Side-chain chemistry at a nanobody interface with a DUF6984 protein

A surface that mixes exposed aromatic rings with charged groups sets a binder two chemical tasks at once. Nonpolar atoms must be shielded from water, while any polar group that loses its water needs a new partner. The site considered here, on a DUF6984 domain-containing protein from Bacteroidota, presents this mixture across its strands and neighbouring loops. All structures and effects on binding described below are computed predictions, not measurements.

The target sequence is: MAERREVREEELVLVKHLIQLGGENPSDFELPMMVDDYENAVMGSINFTEPEKSPYKGDIVQVVYRDVDRVPVVITLTKNENNEILDMDFWKKDFSKLQQYPKPEDVQIFNNNGLV

The starting nanobody sequence is: QVQLQESGGGLVQAGGSLRLSCAASGHTSSINSMGWFRQAPGKEREFVGAIYRIFDTTSYADSVKDRFTISRDNAKNTVYLEMNNLKPEDTAVYYCAASERLRSLFREPRGYDYWGQGTQVTVSS

The predicted pose of the binder on its target:
């Protein structure tokens, strides 16, 4: 695992927004100030909690936005079995590098039937 | 639990074609993505390609791009790897993998929760 780094303000703002979109309260989670970037991930994904600490439990929410190149990006916020925020995973449809990090107002809830 | 079963491997002449199948059984509705990996003797397991449930999105390793195609038959819970213009360096054990999560770690073995037993592909010159 790569060395942890300080969370960026835009990441912290986004994760709090996603928790609220998922129907939960950000104050119910202890958000770490240190995160790990995904190794070789260019789409912006980060781990808030080390994956080996506790197993994945489920998704809090999935959202979608279009990057500046108009490619859809699905963002999934997850939690582990200790109810800690596990990761915020960016999945860009063409797997290219993330061009612009989203603001909270740019994202909307994503469902199994595609873009909402 | 999900079980994966590869089939379709074998011996083929260089320049030939082969289609691998990966049949999924068990809790298959939980599968979000499936991938193909390969491992040649003495080498590390290598990403070949992946297919995601959403948008029917596919991605391929550069070494196989334009020669290999992944497709899915949802009715049969089966993913296919169609390999064309095969080369001796394509010789390997091919593994099918599945993940229950939508994950950006699709090129890494750790991004997948379930694995098949592998099927041998041998390309003779």
């Amino acid at each position: 695992m790569a060395e942890r780094r300080e969370v960026r303000e835009e990441e912290l703002v986004l994760v709090k927004h996603l928790i609220q979109l998922g129907g939960e309260n950000p104050s119910d989670f202890e958000l770490p100030m240190m995160v790990d970037d995904y190794e070789n991930a260019v789409m912006g994904s980060i781990n808030f909690t080390e994956p080996e600490k506790s197993p994945y439990k489920g998704d809090i929410v999935q959202v979608v936005y279009r990057d500046v190149d108009r490619v859809p990006v699905v963002i999934t916020l997850t939690k582990n079995e200790n109810n800690e925020i596990l990761d915020m995973d960016f999945w860009k449809k063409d797997f290219s590098k993330l061009q612009q990090y989203p603001k909270p107002e740019d994202v909307q809830i994503f469902n199994n039937n595609g873009l909402v | 639990q999900v079980q994966l079963q590869e089939s379709g491997g074998g011996l083929v002449q260089a320049g030939g074609s082969l289609r691998l199948s990966c049949a999924a059984s068990g809790h298959t509705s939980s599968i979000n993505s499936m991938g193909w990996f390969r491992q040649a003797p003495g080498k590390e397991r290598e990403f070949v390609g992946a297919i995601y449930r959403i948008f029917d999105t596919t991605s391929y390793a550069d070494s196989v791009k334009d020669r290999f195609t992944i497709s899915r038959d949802n009715a049969k819970n089966t993913v296919y790897l169609e390999m064309n213009n095969l080369k001796p360096e394509d010789t390997a054990v091919y593994y099918c993998a599945a993940s229950e999560r939508l994950r950006s770690l699709f090129r890494e073995p750790r991004g997948y929760d379930y694995w098949g037993q592998g099927t041998q592909v041998t390309v003779s010159s």

Residues are numbered sequentially along each chain, without an antibody numbering scheme. In the starting model, the binder's CDR2 gathers around target W91: binder Y52 and T57 lie against it and target F95, while binder I54 and F55 lie against it and target F110. From CDR3, L102 covers target V74 and W91, R101 forms a salt bridge with target D87, and S104 hydrogen-bonds to target S45 and D89. Each mutant is made from, and compared with, the best design so far, called the parent. Changes always refer to the binder.

The Y52T/T58V mutant ranks worse than the starting design. The tyrosine ring rests on target W91 and F95, whereas the short threonine only grazes W91, and valine at 58 gives up a marginal contact with F95. The loss of aromatic packing is the likelier cause, although the two changes are not tested apart.

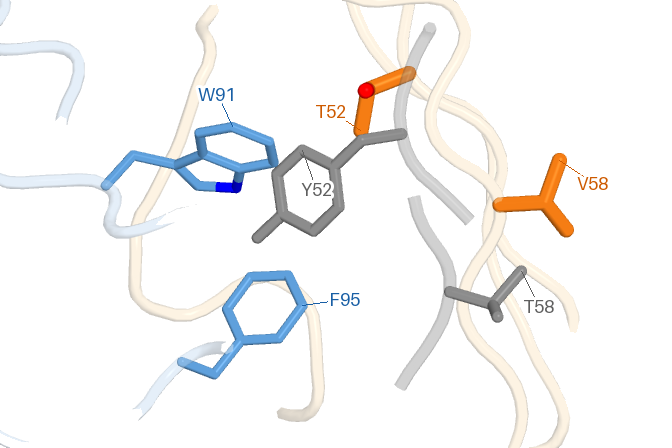
Y52T/T58V is shown beside target W91 and F95, with old side chains in gray, new ones in orange and target residues in blue. Throughout, dashed lines are the polar contacts of just the one model drawn; the text counts only contacts that most of the models share.

Y52D/R101K comes out far behind in the prediction. In the parent, Y52 contacts target W91 and F95, and R101 lies along target Y56 while pairing with D87. The mutant cannot be placed reliably, so its contacts are unknown. Lysine keeps the positive charge, but aspartate would bring a carboxylate to an aromatic patch, plausibly a poor exchange for a ring.

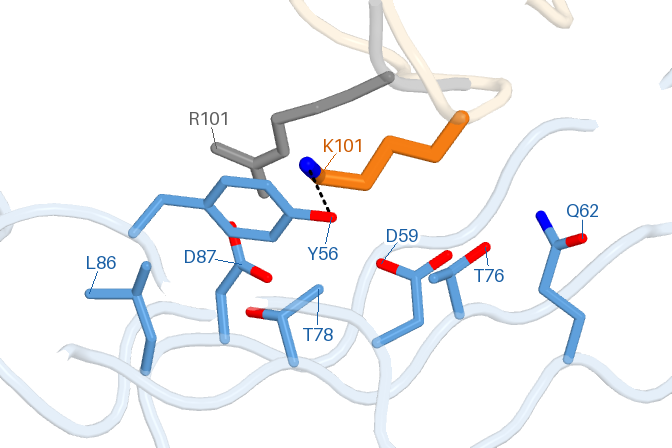
R101K is shown among target Y56, D59, Q62, T76, T78, L86 and D87.

With L102F/L105V, the design ranks worse. Phenylalanine keeps leucine's contact with target W91 but loses V74, while valine at 105 still meets target Y38. Elsewhere, binder T57 leaves target F95, and new contacts, including a hydrogen bond from binder R110 to the backbone of target E39, do not compensate. A flat ring may fit the surface at target V74 less well than a branched chain.

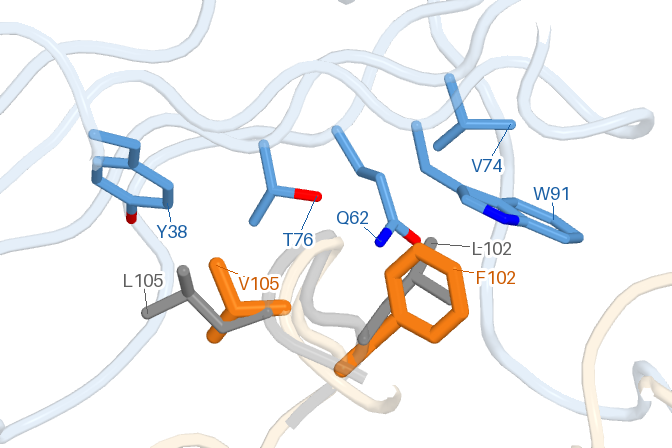
L102F/L105V appears with target Y38, Q62, V74, T76 and W91.

S59L/S104M also falls behind the parent in the prediction. Position 59 touches target F95 as either residue. At 104, methionine trades the hydrogen bonds to target S45 and D89 for nonpolar contact with M43, W91 and F95, and binder L105 loses target Y38. Although binder R101 gains a salt bridge to target D89, the result suggests that extra hydrophobic surface is a poor substitute for the serine's bonds.

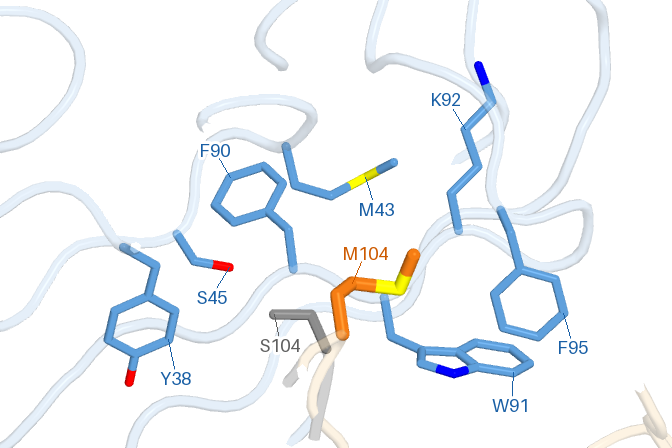
S104M is drawn with target Y38, M43, S45, F90, W91, K92 and F95.

The S59R/L102G mutant ranks far worse. The parent sets S59 against target F95 and L102 against target V74 and W91, but no dependable arrangement emerges for the mutant. Glycine removes a nonpolar side chain and may loosen CDR3, while arginine adds bulk and charge beside a ring. Either could be responsible.

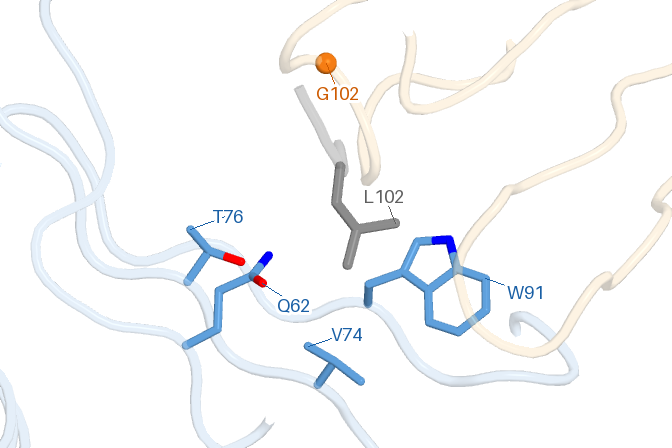
L102G, laid onto the parent's pose, is shown with target Q62, V74, T76 and W91.

For Y52R/L105A, the ranking is again far worse. The modelled complex is too uncertain to interpret, leaving only the old contacts as a guide. Arginine probably cannot reproduce the tyrosine's fit against target W91 and F95, and alanine may be too short to reach target Y38 as leucine does.

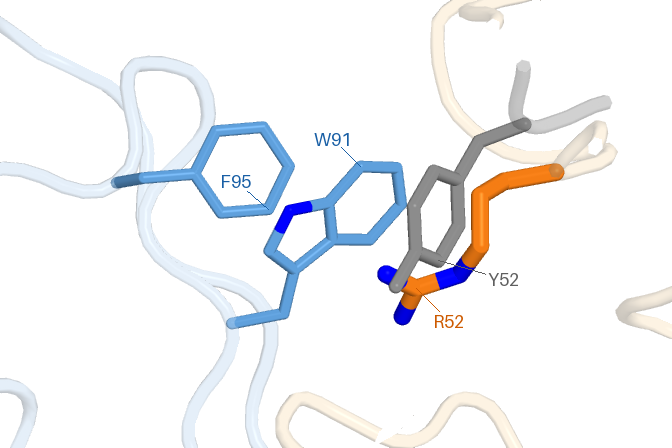
Y52R is shown next to target W91 and F95.

R101W/S104Y comes out far behind in the prediction. It replaces both the arginine that pairs with target D87 and the serine that bonds to target S45 and D89, and the nanobody finds no convincing position. Two large rings are presumably ill suited to this acidic part of the site.

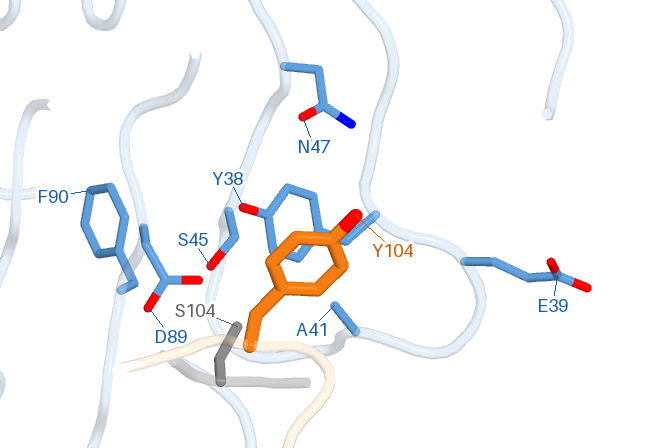
S104Y, superimposed on the parent's pose, appears with target Y38, E39, A41, S45, N47, D89 and F90.

At the same positions, R101L/S104R ranks far worse as well. No trustworthy contacts can be assigned, but leucine cannot form the salt bridge to target D87, and arginine is much longer than the serine beside target D89. Since net charge is unchanged, the placement and size of these groups seem to matter more than the mere presence of a cation in the loop.

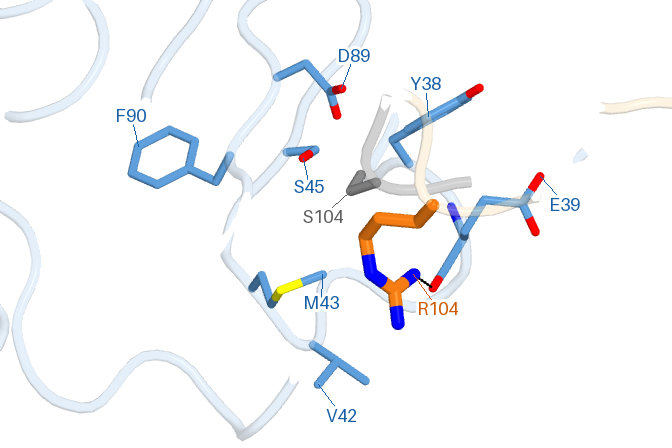
S104R is drawn among target Y38, E39, V42, M43, S45, D89 and F90.

The N32E/T57S mutant ranks better and becomes the parent. In CDR1, N32 has no lasting contact with the target, whereas the longer glutamate hydrogen-bonds to target N112. Serine at 57 preserves the packing against target W91 and F95 and adds a hydrogen bond to the backbone of target K93. Binder F55 loses target F110, but either new bond may outweigh that cost.

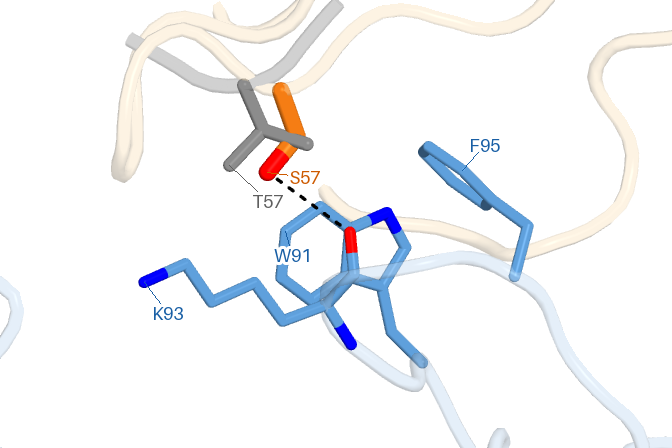
T57S is shown with target W91, K93 and F95.

Against this parent, R101V/R107T ranks far worse. Valine still touches target Y56 but cannot pair with D87, and position 107 makes no persistent contact before or after. The missing salt bridge is the most direct explanation, though an effect of R107T on the loop's shape cannot be excluded.

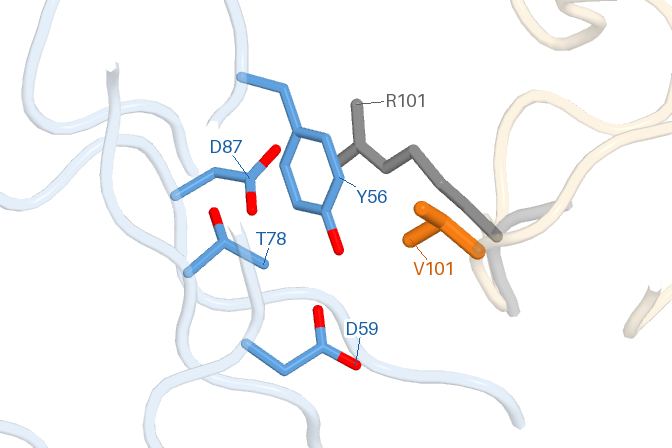
R101V appears beside target Y56, D59, T78 and D87.

The prediction puts L102T/F106Y far behind. Threonine stays on target W91 and gains a hydrogen bond to Q62, but it loses V74, while the ring at 106 continues to meet target F95. Like the earlier phenylalanine at 102, it hints that spanning target V74 and W91 is what makes leucine useful.

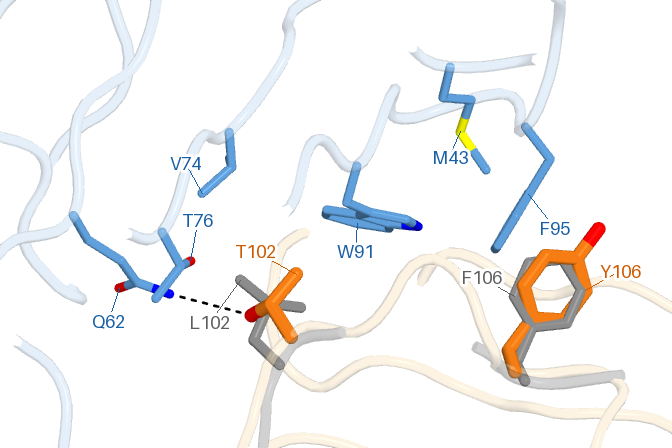
L102T/F106Y is shown with target M43, Q62, V74, T76, W91 and F95.

Y52F/R53K comes out ahead in the prediction, and both changes are carried forward. Phenylalanine lies against target W91 and F95 just as tyrosine does, so the hydroxyl appears dispensable. Lysine at 53 brushes target G114, where arginine has no stable contact, and binder S57 loses its bond to the target K93 backbone. These contacts do not clearly explain the gain, although a less polar ring may be easier to bury.

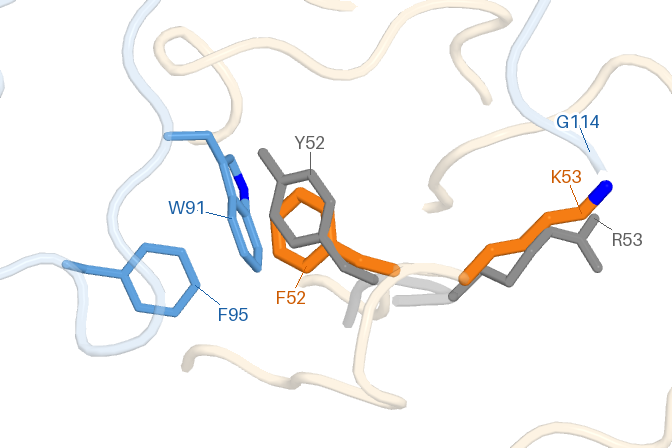
Y52F/R53K is drawn with target W91, F95 and G114.

The F55W/S104Y mutant ranks worse. In this parent, F55 contacts target P72, V74, W91, K93 and F110, and tryptophan keeps them all while adding L115. Tyrosine at 104 spreads over target Y38, N40, A41, M43 and S45 and hydrogen-bonds to the backbone of N40, A41 and V42. Its own backbone still bonds to target D89, but the serine's side-chain bonds are gone. A broader interface is therefore not necessarily favored, perhaps because it sacrifices a well-placed hydroxyl.

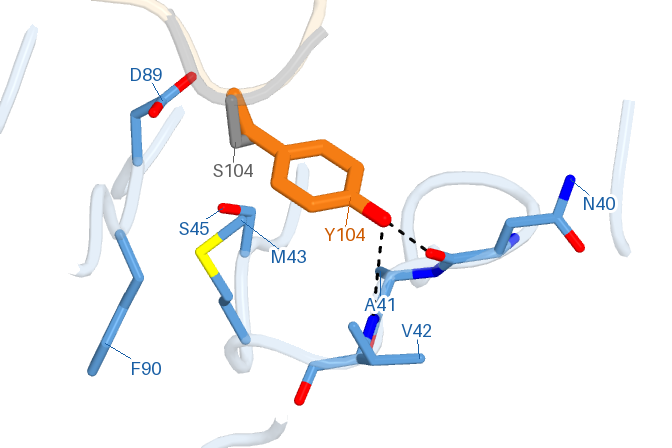
S104Y is shown among target N40, A41, V42, M43, S45, D89 and F90.

With I54A/G111V, the design ranks better and replaces the parent. Alanine retains isoleucine's contacts with target W91 and F110 but not V74, position 111 has no regular contact as either residue, and binder S104 loses its bond to target S45. The contacts offer no reason for the improvement. Relief of crowding at 54 or a stiffer CDR3 without the glycine is possible, but both are conjecture.

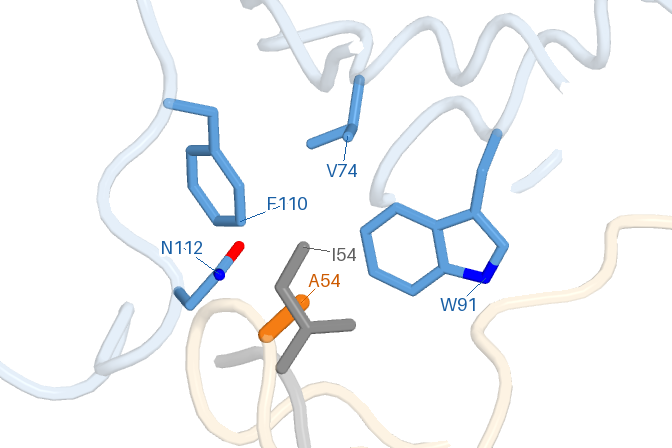
I54A appears with target V74, W91, F110 and N112.

L102Y/S104R ranks far worse than the new parent. The changes remove the leucine on target V74 and W91 and the serine bonded to target D89, and the mutant's placement is unresolved. Both replacements are larger and may prevent CDR3 from settling against the strands.

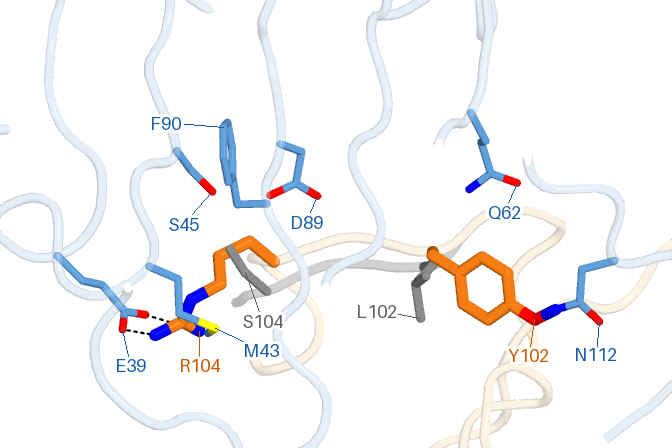
L102Y/S104R is drawn with target E39, M43, S45, Q62, D89, F90 and N112.

F55N/D56N ends up far behind in the prediction. Phenylalanine at 55 reaches target P72, W91, K93 and F110, whereas asparagine keeps only K93, with a hydrogen bond to its backbone. Binder position 56 has no consistent contact in either form. The nanobody shifts, taking A54 off target W91 and F110 and S57 off W91. New CDR3 contacts, including a salt bridge from R103 to target D87, do not make up the loss, suggesting that the ring at 55 helps anchor CDR2.

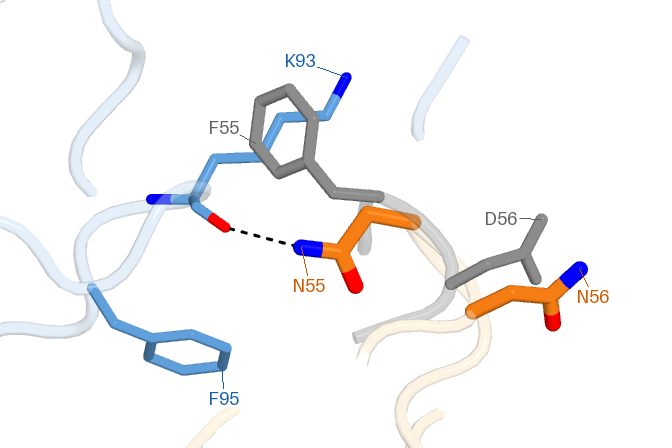
F55N/D56N is shown near target K93 and F95, with the parent laid onto the mutant's pose.

The F55I/S104F mutant likewise ranks far worse, and it yields no credible docked structure. Isoleucine is nonpolar but may lack the reach to span target P72, W91, K93 and F110. Phenylalanine at 104 adds bulk and has no hydroxyl to offer target D89.

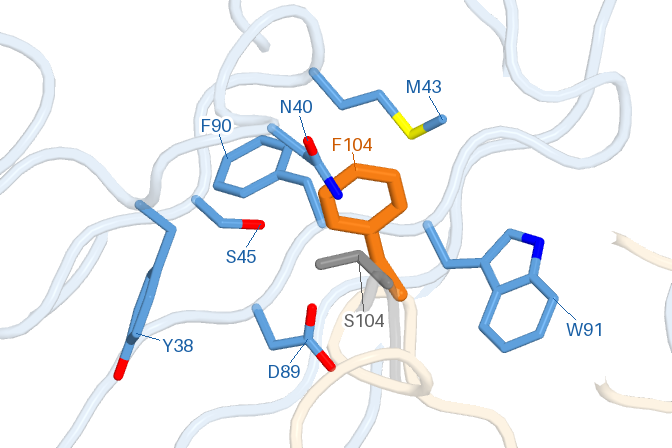
S104F appears among target Y38, N40, M43, S45, D89, F90 and W91.

A54I/R103V comes out behind in the prediction. Isoleucine meets target W91 and F110 as alanine does, while valine at 103 presses against target D89 in place of an arginine that only skims Y38, D89 and W91. Binder R101 recovers the salt bridge to target D87, which the parent lacks, and S104 regains target S45, but binder F55 loses target F110. Isoleucine may crowd its neighbour, or valine may shield a carboxylate without satisfying it.

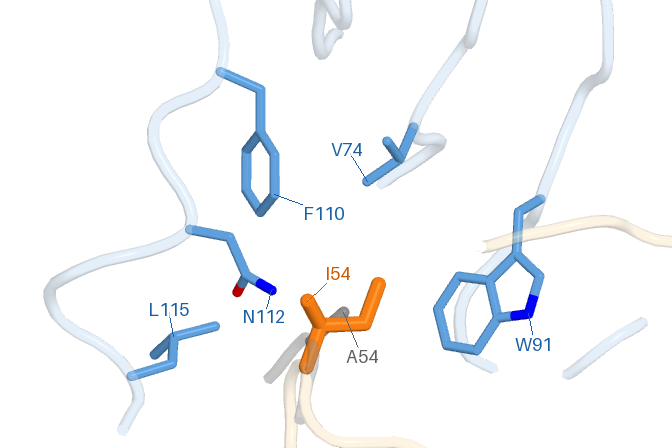
A54I is shown with target V74, W91, F110, N112 and L115.

The best design overall carries N32E/Y52F/R53K/I54A/T57S/G111V. It ranks far better than the starting nanobody, and its interface is predicted with confidence.

Its sequence is: QVQLQESGGGLVQAGGSLRLSCAASGHTSSIESMGWFRQAPGKEREFVGAIFKAFDSTSYADSVKDRFTISRDNAKNTVYLEMNNLKPEDTAVYYCAASERLRSLFREPRVYDYWGQGTQVTVSS

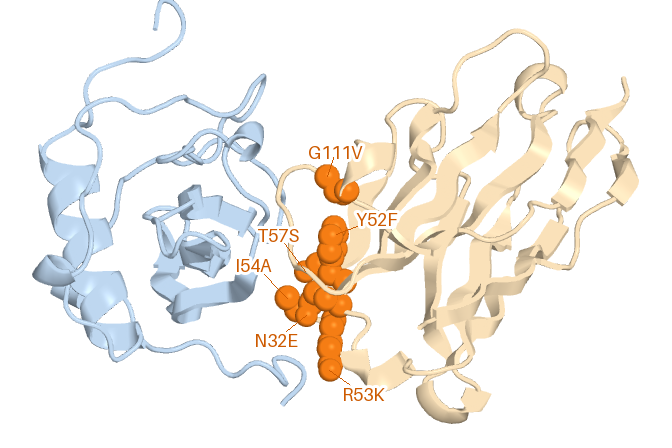
The whole final complex shows the target in pale blue and the binder in pale orange, with side chains that differ from the start as orange spheres.

Because every change comes paired with another, preferences at single positions remain inferences. The predictions favor a binder that surrounds target W91 and its nonpolar neighbours with closely fitting side chains. That means phenylalanine at 52 against target W91 and F95, phenylalanine at 55 across target P72, W91, K93 and F110, and leucine at 102 between target V74 and W91. Small residues at 54 and 57 suit the spaces alongside, while binder S59 and F106 cover target F95 and binder L105 covers target Y38. Glutamate at 32, lysine at 53 and valine at 111 accompany the gains from outside this core.

On the acidic side of the site, the predictions favor serine at 104, bonded to target D89 through both side chain and backbone, and arginine at 101 along target Y56, even though its salt bridge to D87 is absent from the final model. They disfavor mutants with small or charged residues at 52, nonaromatic residues at 55, glycine, threonine or rings at 102, or bulky residues at 104, even where the replacement makes new contacts.